# Designing a minibinder for a RelE/ParE family toxin

The site on this target asks a binder to handle two kinds of chemistry at once. It is a mostly helical surface where leucines and isoleucines lie among arginines and glutamates, so a partner has to cover nonpolar side chains without stranding the charges beside them. The target is a type II toxin-antitoxin system RelE/ParE family toxin from Alphaproteobacteria, and the binder is a helical protein of 73 residues. Every structure and outcome described here is a computational prediction, and none comes from an assay.

Target sequence: MSHRLTAPAERDILDILRMTRTRFGTAQLRTYATLIEKAMQMVAEAPDRPGMLPRPELGPDVRLFHLELAAGRRGAAAHCLYYTTGLLPDGTIGTIILRVLHEGMEPRRKVARSLTGLS

Starting binder: MSEEVRRFKELARKGLGEPVEIFVKAVEEEVPEEDYKELEEALERAKKTGDPADILEFLALAAIIGEDLEEKQ

A model of the two together, with the target as the first chain:
């Protein structure tokens, strides 16, 4: 039901939205922010939801969810959420968003770095 | 991420209240009028709706603008 962003994931989102604003304007920043938030809520509510891909080679319980699945239209987004299960600030177990990466990026080092920052 | 950006996010998690409004107003003279207008409108929308997406928009704009101010220093 609940989720948290790692510092790298927060930086990823900011970089994505900065680039979106620079290229397409604040209206498109708003649109993409809505999509990102929707996708995070979706994986928090149902971490094993249809369309998620397990990525155990990246780390324990690491999963991938493509943002286009939150948009409901193929090609509507170019980024993927990488997430795992872990302890939230309120002491409950929930979803940890590890990274938000462009679909063309190599995730191994970036996800590993985010995982080692969990403490 | 700058300390101002991190502090904005912490304050917003406690609600978009007076401390956030004071910060937005404090940067009015330091940023281009167009950027300030966008930031203020996003804050008001987030306060009015409470929608997590509107909050994310505001936080992102605040972080982007804050980083731009630091780079000019």
């Amino acid at each position: 039901m609940s989720h948290r962003l790692t510092a790298p994931a927060e930086r990823d989102i900011l970089d994505i939205l900065r680039m979106t604003r620079t290229r397409f304007g604040t209206a498109q920043l708003r649109t993409y922010a809505t999509l990102i938030e929707k996708a995070m809520q979706m994986v928090a509510e149902a971490p094993d939801r249809p369309g998620m891909l397990p990525r155990p080679e990246l780390g324990p319980d690491v999963r991938l969810f493509h943002l286009e699945l939150a948009a409901g239209r193929r090609g509507a987004a170019a980024h993927c959420l990488y997430y795992t299960t872990g302890l939230l600030p309120d002491g409950t177990i929930g979803t940890i968003i590890l990274r938000v990466l462009h679909e063309g990026m190599e995730p191994r080092r970036k996800v590993a770095r985010s995982l080692t920052g969990l403490s | 991420m700058s300390e101002e950006v991190r502090r904005f996010k912490e304050l917003a998690r406690k609600g978009l209240g007076e401390p956030v409004e004071i910060f937005v107003k404090a940067v009015e003279e330091e940023v281009p009028e167009e950027d300030y207008k966008e930031l203020e409108e996003a804050l008001e929308r987030a306060k009015k709706t409470g929608d997590p997406a509107d909050i994310l928009e505001f936080l992102a704009l605040a972080a982007i603008i804050g980083e731009d101010l630091e780079e000019k220093q």

In the starting model, binder helix 4 runs along the site, laying L56, A60 and A63 against nonpolar target residues. Helices 1 and 3 add charged contacts at the edges. Each round mutates the current lead, initially this design, and is compared with it.

## Round 1: A53N and L61T

With A53N and L61T, the predicted effect is strongly negative. Both positions are on helix 4, where A53 rests against target T34 and E37 and L61 against target R21. The variant cannot be placed reliably on the target. Asparagine may crowd a tight spot, while threonine offers less nonpolar surface and suits a helix less well, but the pair cannot be separated.

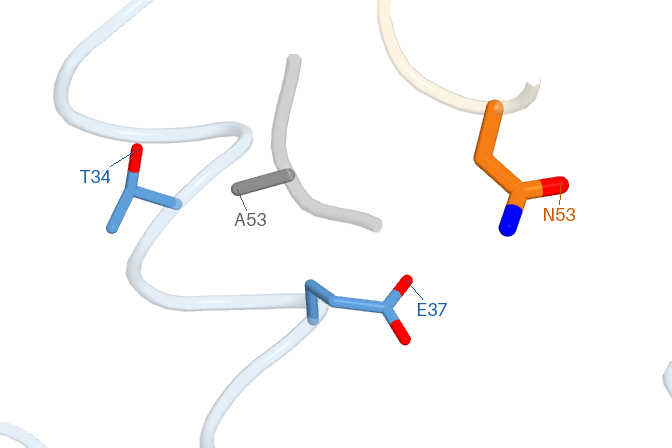
A53N near target T34 and E37, with the variant laid onto the earlier pose, the old side chain gray, the new one orange and target residues blue. The close-ups each come from a single predicted structure, whose polar contacts are dashed; the text goes by what most predictions agree on, which may be fewer bonds.

## Round 2: K9I

K9I is predicted to stabilize the complex and becomes the current lead. On helix 1, K9 forms a salt bridge with target E10, whereas the isoleucine makes no consistent target contact in this model. The contacts do not explain the gain. Possibly the lysine is dispensable because binder R13 pairs with the same glutamate.

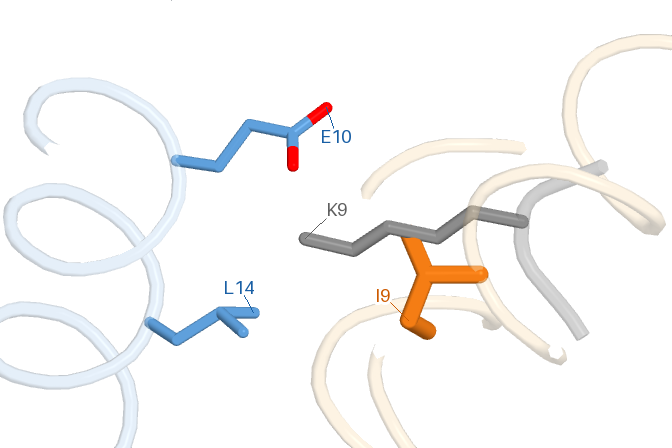
K9I beside target E10 and L14.

## Round 3: D35F and A53G

The combination of D35F and A53G is heavily disfavored by the calculation. D35, on helix 3, pairs with target R21, and A53 supplies a methyl group against target T34 and E37. Phenylalanine cannot make that salt bridge and glycine lacks the methyl. No dependable binding geometry emerges, and this round alone cannot say which loss matters.

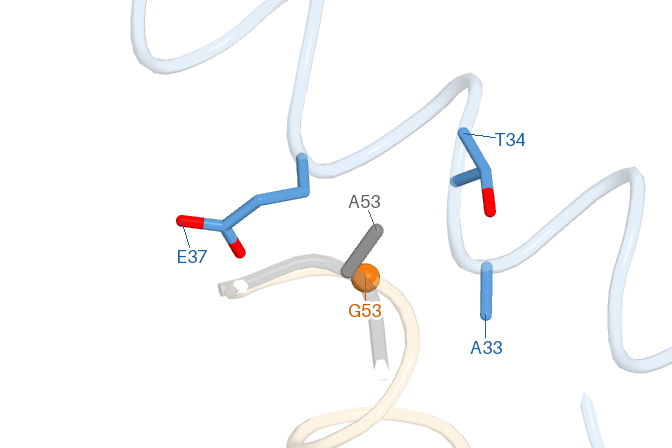
A53G with target A33, T34 and E37.

## Round 4: R13Y

R13Y underperforms in silico by a wide margin. The arginine, on helix 1, makes a salt bridge with target E10, and with tyrosine there the binder's placement becomes uncertain. Since the current lead already lacks K9, a reasonable inference is that this glutamate still needs a positive partner, which a neutral ring cannot provide.

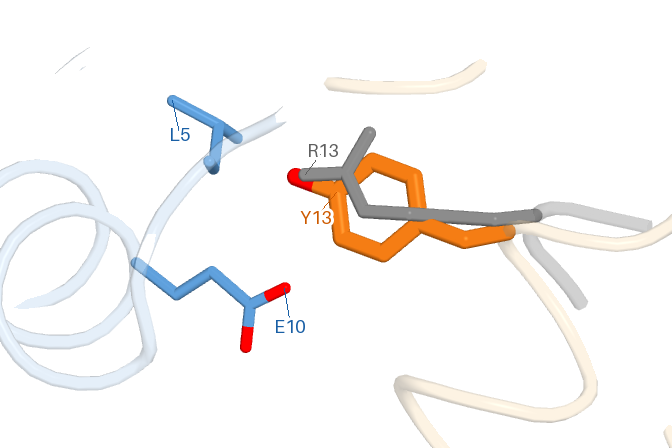
R13Y near target L5 and E10.

## Round 5: R45K and E67R

Together, R45K and E67R are predicted to destabilize the complex severely. R45, on helix 3, lies against target R30 despite their like charges, and lysine keeps that charge. E67, late in helix 4, bridges target R11 and R18, so arginine there would turn attraction into repulsion. The reversal is the likelier cause, though it is not tested alone and the variant has no trustworthy pose to inspect.

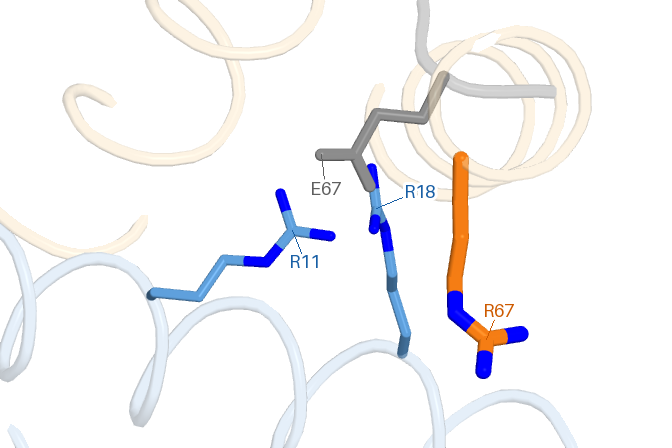
E67R with target R11 and R18.

## Round 6: A53G and I65L

A53G with I65L outperforms the current lead in silico, and both mutations are carried forward. Glycine only grazes target A33, T34 and E37. Farther along helix 4, L65 brushes target R21, where I65 has no regular contact. Binder L56 also gains contact with target E37, while binder E57 loses its salt bridge to target R30.

A slight reseating of the helix could account for this, although neither mutation can claim the credit. Glycine is evidently acceptable at 53 in this pairing, which shifts suspicion in round 3 toward D35F.

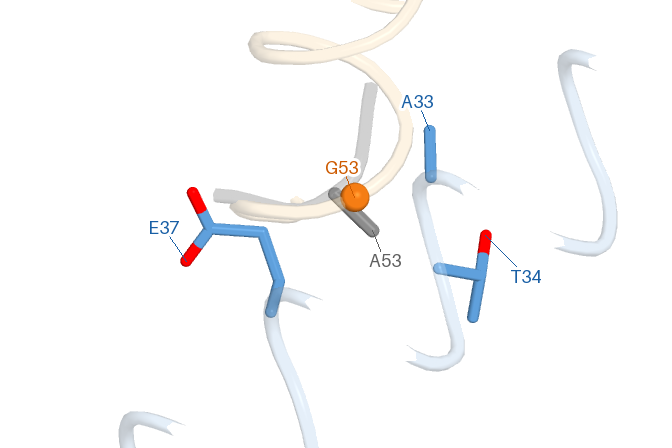
A53G facing target A33, T34 and E37.

## Round 7: E38A and E67I

The calculation strongly disfavors E38A with E67I. On helix 3, E38 forms a salt bridge with target R21 and a hydrogen bond with target T26, while E67 serves target R11 and R18. Neither nonpolar replacement can make these interactions, and the model finds no convincing pose. Leaving the arginines short of acidic partners is a plausible explanation.

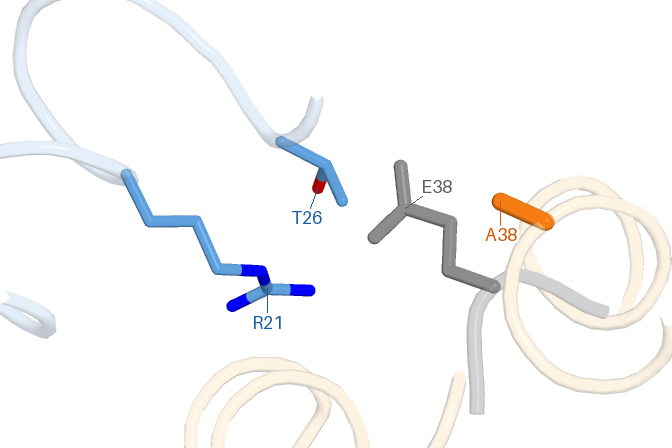
E38A near target R21 and T26, with the variant superposed on the earlier pose.

## Round 8: M1F and E38Q

For M1F with E38Q, the predicted effect is large and negative. The binder's N-terminal methionine touches target E10 and L14, and phenylalanine keeps only L14. Q38 hydrogen-bonds to target R21 and T26 but has no charge for a salt bridge. Binder I64 gains target L14, while binder L56 loses target L17 and E37. Hydrogen bonding may be a poor substitute for charge at 38, but the phenylalanine could also be responsible.

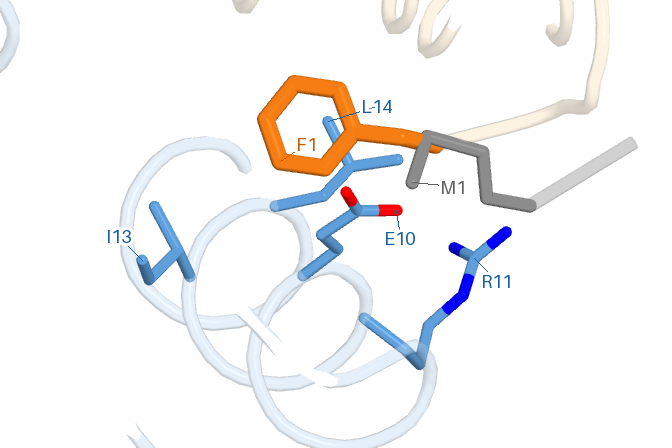
M1F among target E10, R11, I13 and L14, with the old binder laid onto the new pose.

## Round 9: P52A

P52A is predicted to destabilize the complex substantially. At the start of helix 4, alanine touches target E37 just as proline does, yet binder L56 again loses target L17 and E37. Proline restricts the backbone and often suits a helix's first turn, so its role may be to set the helix in position.

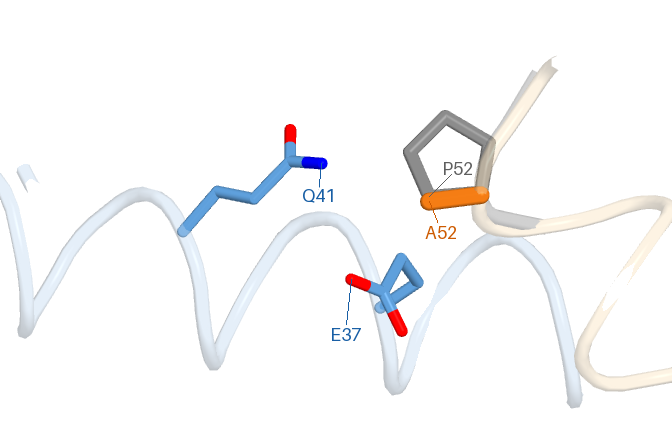
P52A beside target E37 and Q41.

## Round 10: R45Q and L56E

The variant carrying R45Q and L56E underperforms badly in silico. Glutamine removes the like charge next to target R30, which might seem helpful. L56, however, sits among target I13, L17, A33, I36 and E37, and glutamate would put an acid into a largely nonpolar hollow beside another acid. That probably dominates, but the mutations come together and the resulting pose is unreliable.

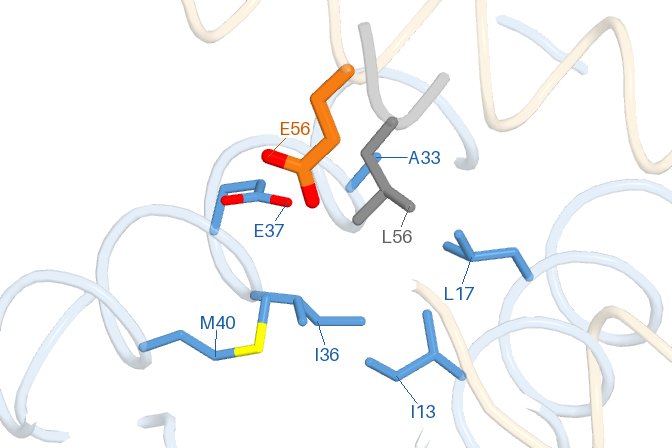
L56E among target I13, L17, A33, I36, E37 and M40, with the variant laid onto the earlier pose.

## Round 11: R6K and E38K

R6K with E38K is sharply disfavored by the calculation. R6, on helix 1, only skims target E10, and lysine preserves its charge. E38K replaces a salt-bridge partner of target R21 with a positive group. The binder no longer has a well-defined placement, and repulsion at 38 is the more natural suspect.

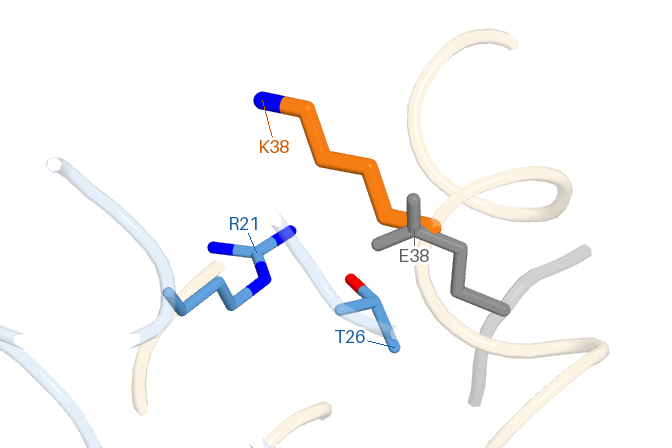
E38K near target R21 and T26, with the variant overlaid on the earlier pose.

## Round 12: L11E

The predicted effect of L11E is neutral, and it is not kept. Neither side chain at this helix 1 position engages the target. Elsewhere, binder E57 regains its salt bridge with target R30, while binder L56 loses target E37 and binder L61 loses target L29. These shifts either cancel or matter little.

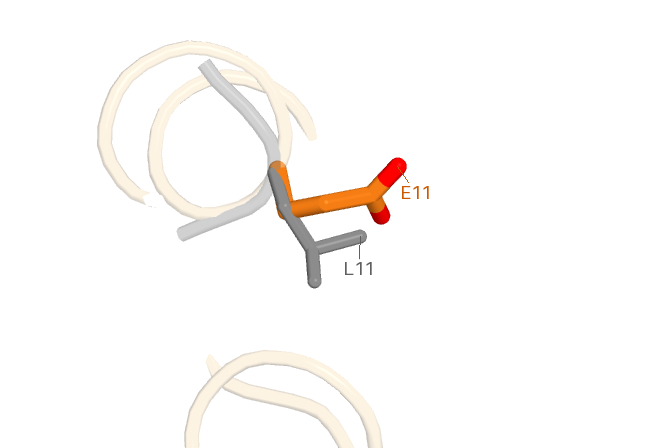
L11E, with no target residue close enough to be drawn.

## Round 13: K14Q and A26S

K14Q and A26S are jointly favored by the calculation and enter the current lead. The positions lie on helices 1 and 2, with no lasting target contact before or after, so the contacts offer no explanation. Removing a positive charge might help against an arginine-rich site, but that is conjecture.

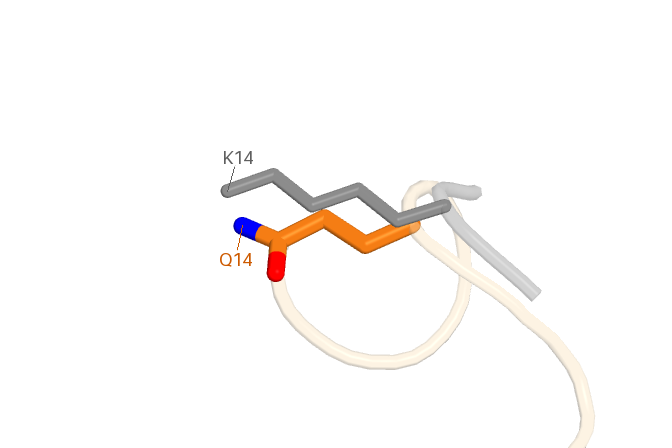
K14Q, with no target residue near enough to appear.

## Round 14: E38Y and L61E

E38Y with L61E is predicted to destabilize the complex greatly. Tyrosine removes the carboxylate that meets target R21 and T26. Glutamate at 61 could in principle pair with that arginine, but it replaces a leucine lying against target R21 and L29. No credible pose results, and either change could be at fault.

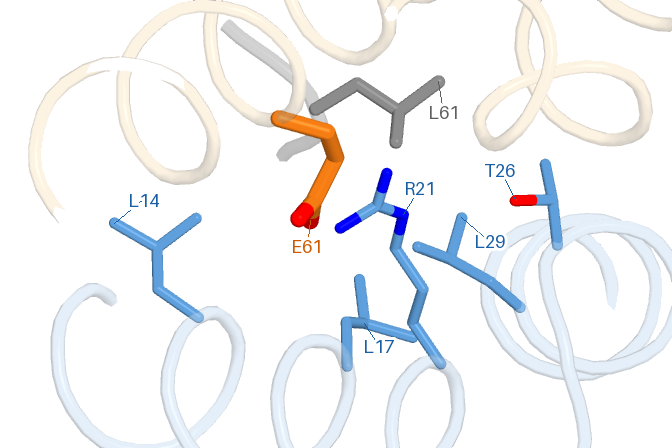
L61E near target L14, L17, R21, T26 and L29, with the variant placed on the earlier pose.

## Round 15: R45L and E67D

With R45L and E67D, the binder underperforms markedly in silico. Leucine removes the charge beside target R30, and aspartate keeps the charge facing target R11 and R18, so both look reasonable on paper. Yet the docking becomes uncertain. Aspartate may be too short to reach both arginines, or R45 may contribute more than its charge suggests.

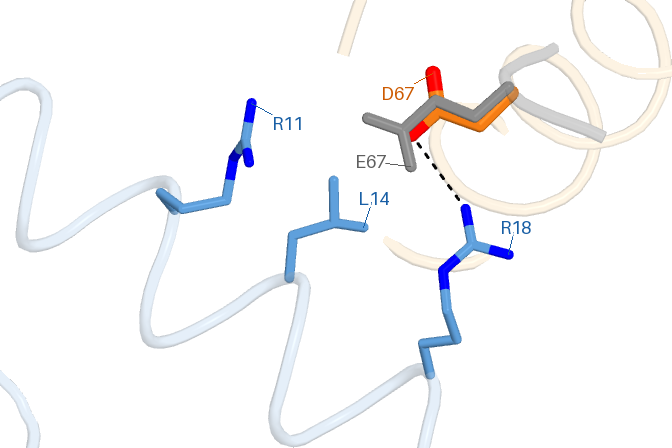
E67D with target R11, L14 and R18.

## Round 16: I22E and A62G

The predicted effect of I22E with A62G is positive, and both pass into the current lead. Neither position 22 on helix 2 nor position 62 on helix 4 holds a target contact, before or after. The only contact change is that binder M1 leaves target L14, which hardly explains a gain. Added negative charge or a small adjustment of the binder's fold may contribute.

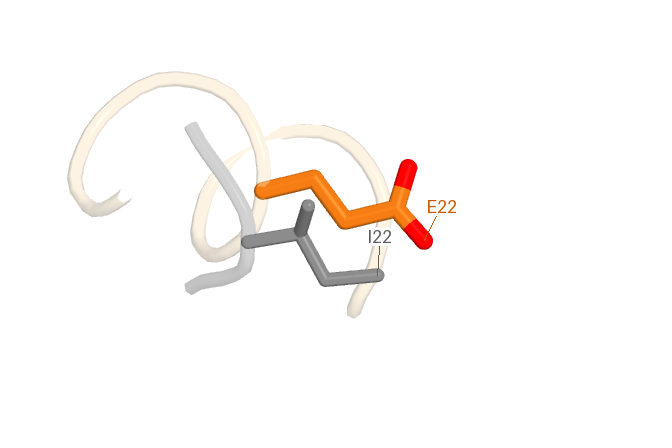
I22E, with no target residue within drawing range.

## Round 17: E28K

E28K performs about the same as the current lead in silico and is set aside. This helix 2 position stays clear of the target with either residue. Its tolerance of a charge reversal argues against net charge alone explaining the earlier gains.

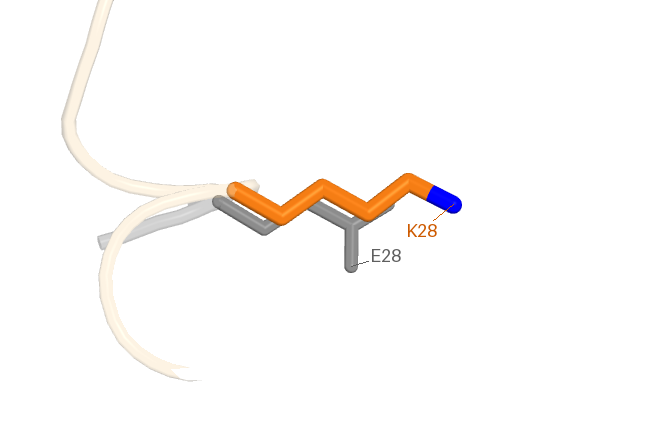
E28K, with no target residue close enough to show.

## Round 18: A12V and K72R

A12V with K72R leaves the predicted stability essentially unchanged, and neither is retained. Both are conservative changes, on helix 1 and at the end of helix 4, and neither position engages the target before or after.

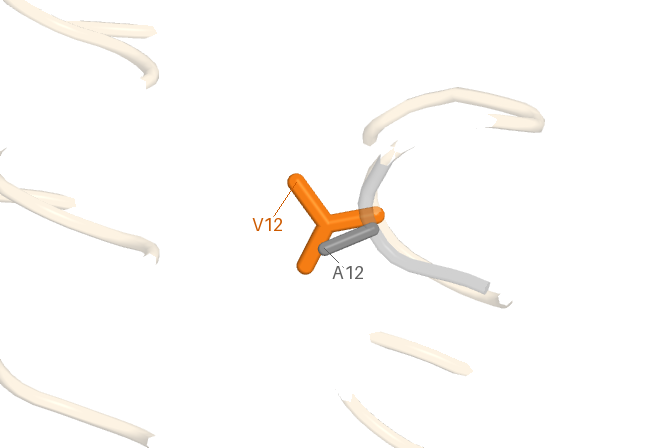
A12V, with no target residue near enough to be drawn.

## The resulting design

The best design is the one from round 16, carrying K9I, K14Q, I22E, A26S, A53G, A62G and I65L. It far outperforms the starting binder in silico, and its interface is predicted with confidence. In this model, binder I9 rests against target E10, and binder E57 pairs with target R30.

Final sequence: MSEEVRRFIELARQGLGEPVEEFVKSVEEEVPEEDYKELEEALERAKKTGDPGDILEFLALGAILGEDLEEKQ

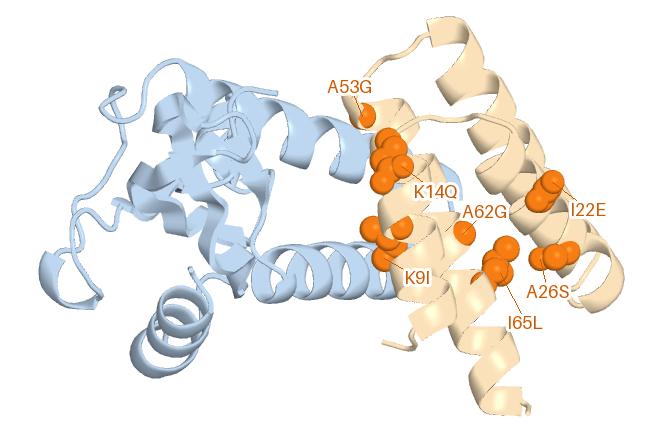
The whole final complex, with the target pale blue, the binder pale orange and side chains that differ from the start shown as orange spheres.

## What this target wants from a binder

The predictions favor a nonpolar helical face bordered by matched charges. On the binder, L56 fills the hollow around target I13, L17, A33 and I36, while L61 covers target L29 and the small A60 and A63 meet target L17 and L14. I64 contacts target R18 and adds a backbone hydrogen bond. Proline is favored at 52, and 53 appears best kept small.

Around this face, the models favor acids at binder 35 and 38 for target R21, and at 67 and 68 for target R18, with glutamate at 67 also reaching target R11. Binder R13 supplies the positive partner for target E10. Only R13 and P52 are supported by single mutations, so the rest relies on paired changes and modelled contacts.

The calculations argue against neutralizing or reversing the acids at 35, 38 and 67, shortening E67, or putting polar groups at 56 and 61. Binder R45 is safest left alone, since every variant replacing it fares much worse, though always alongside another mutation. The predicted gains come from positions at the margin of the interface or away from it, with the main contacts preserved.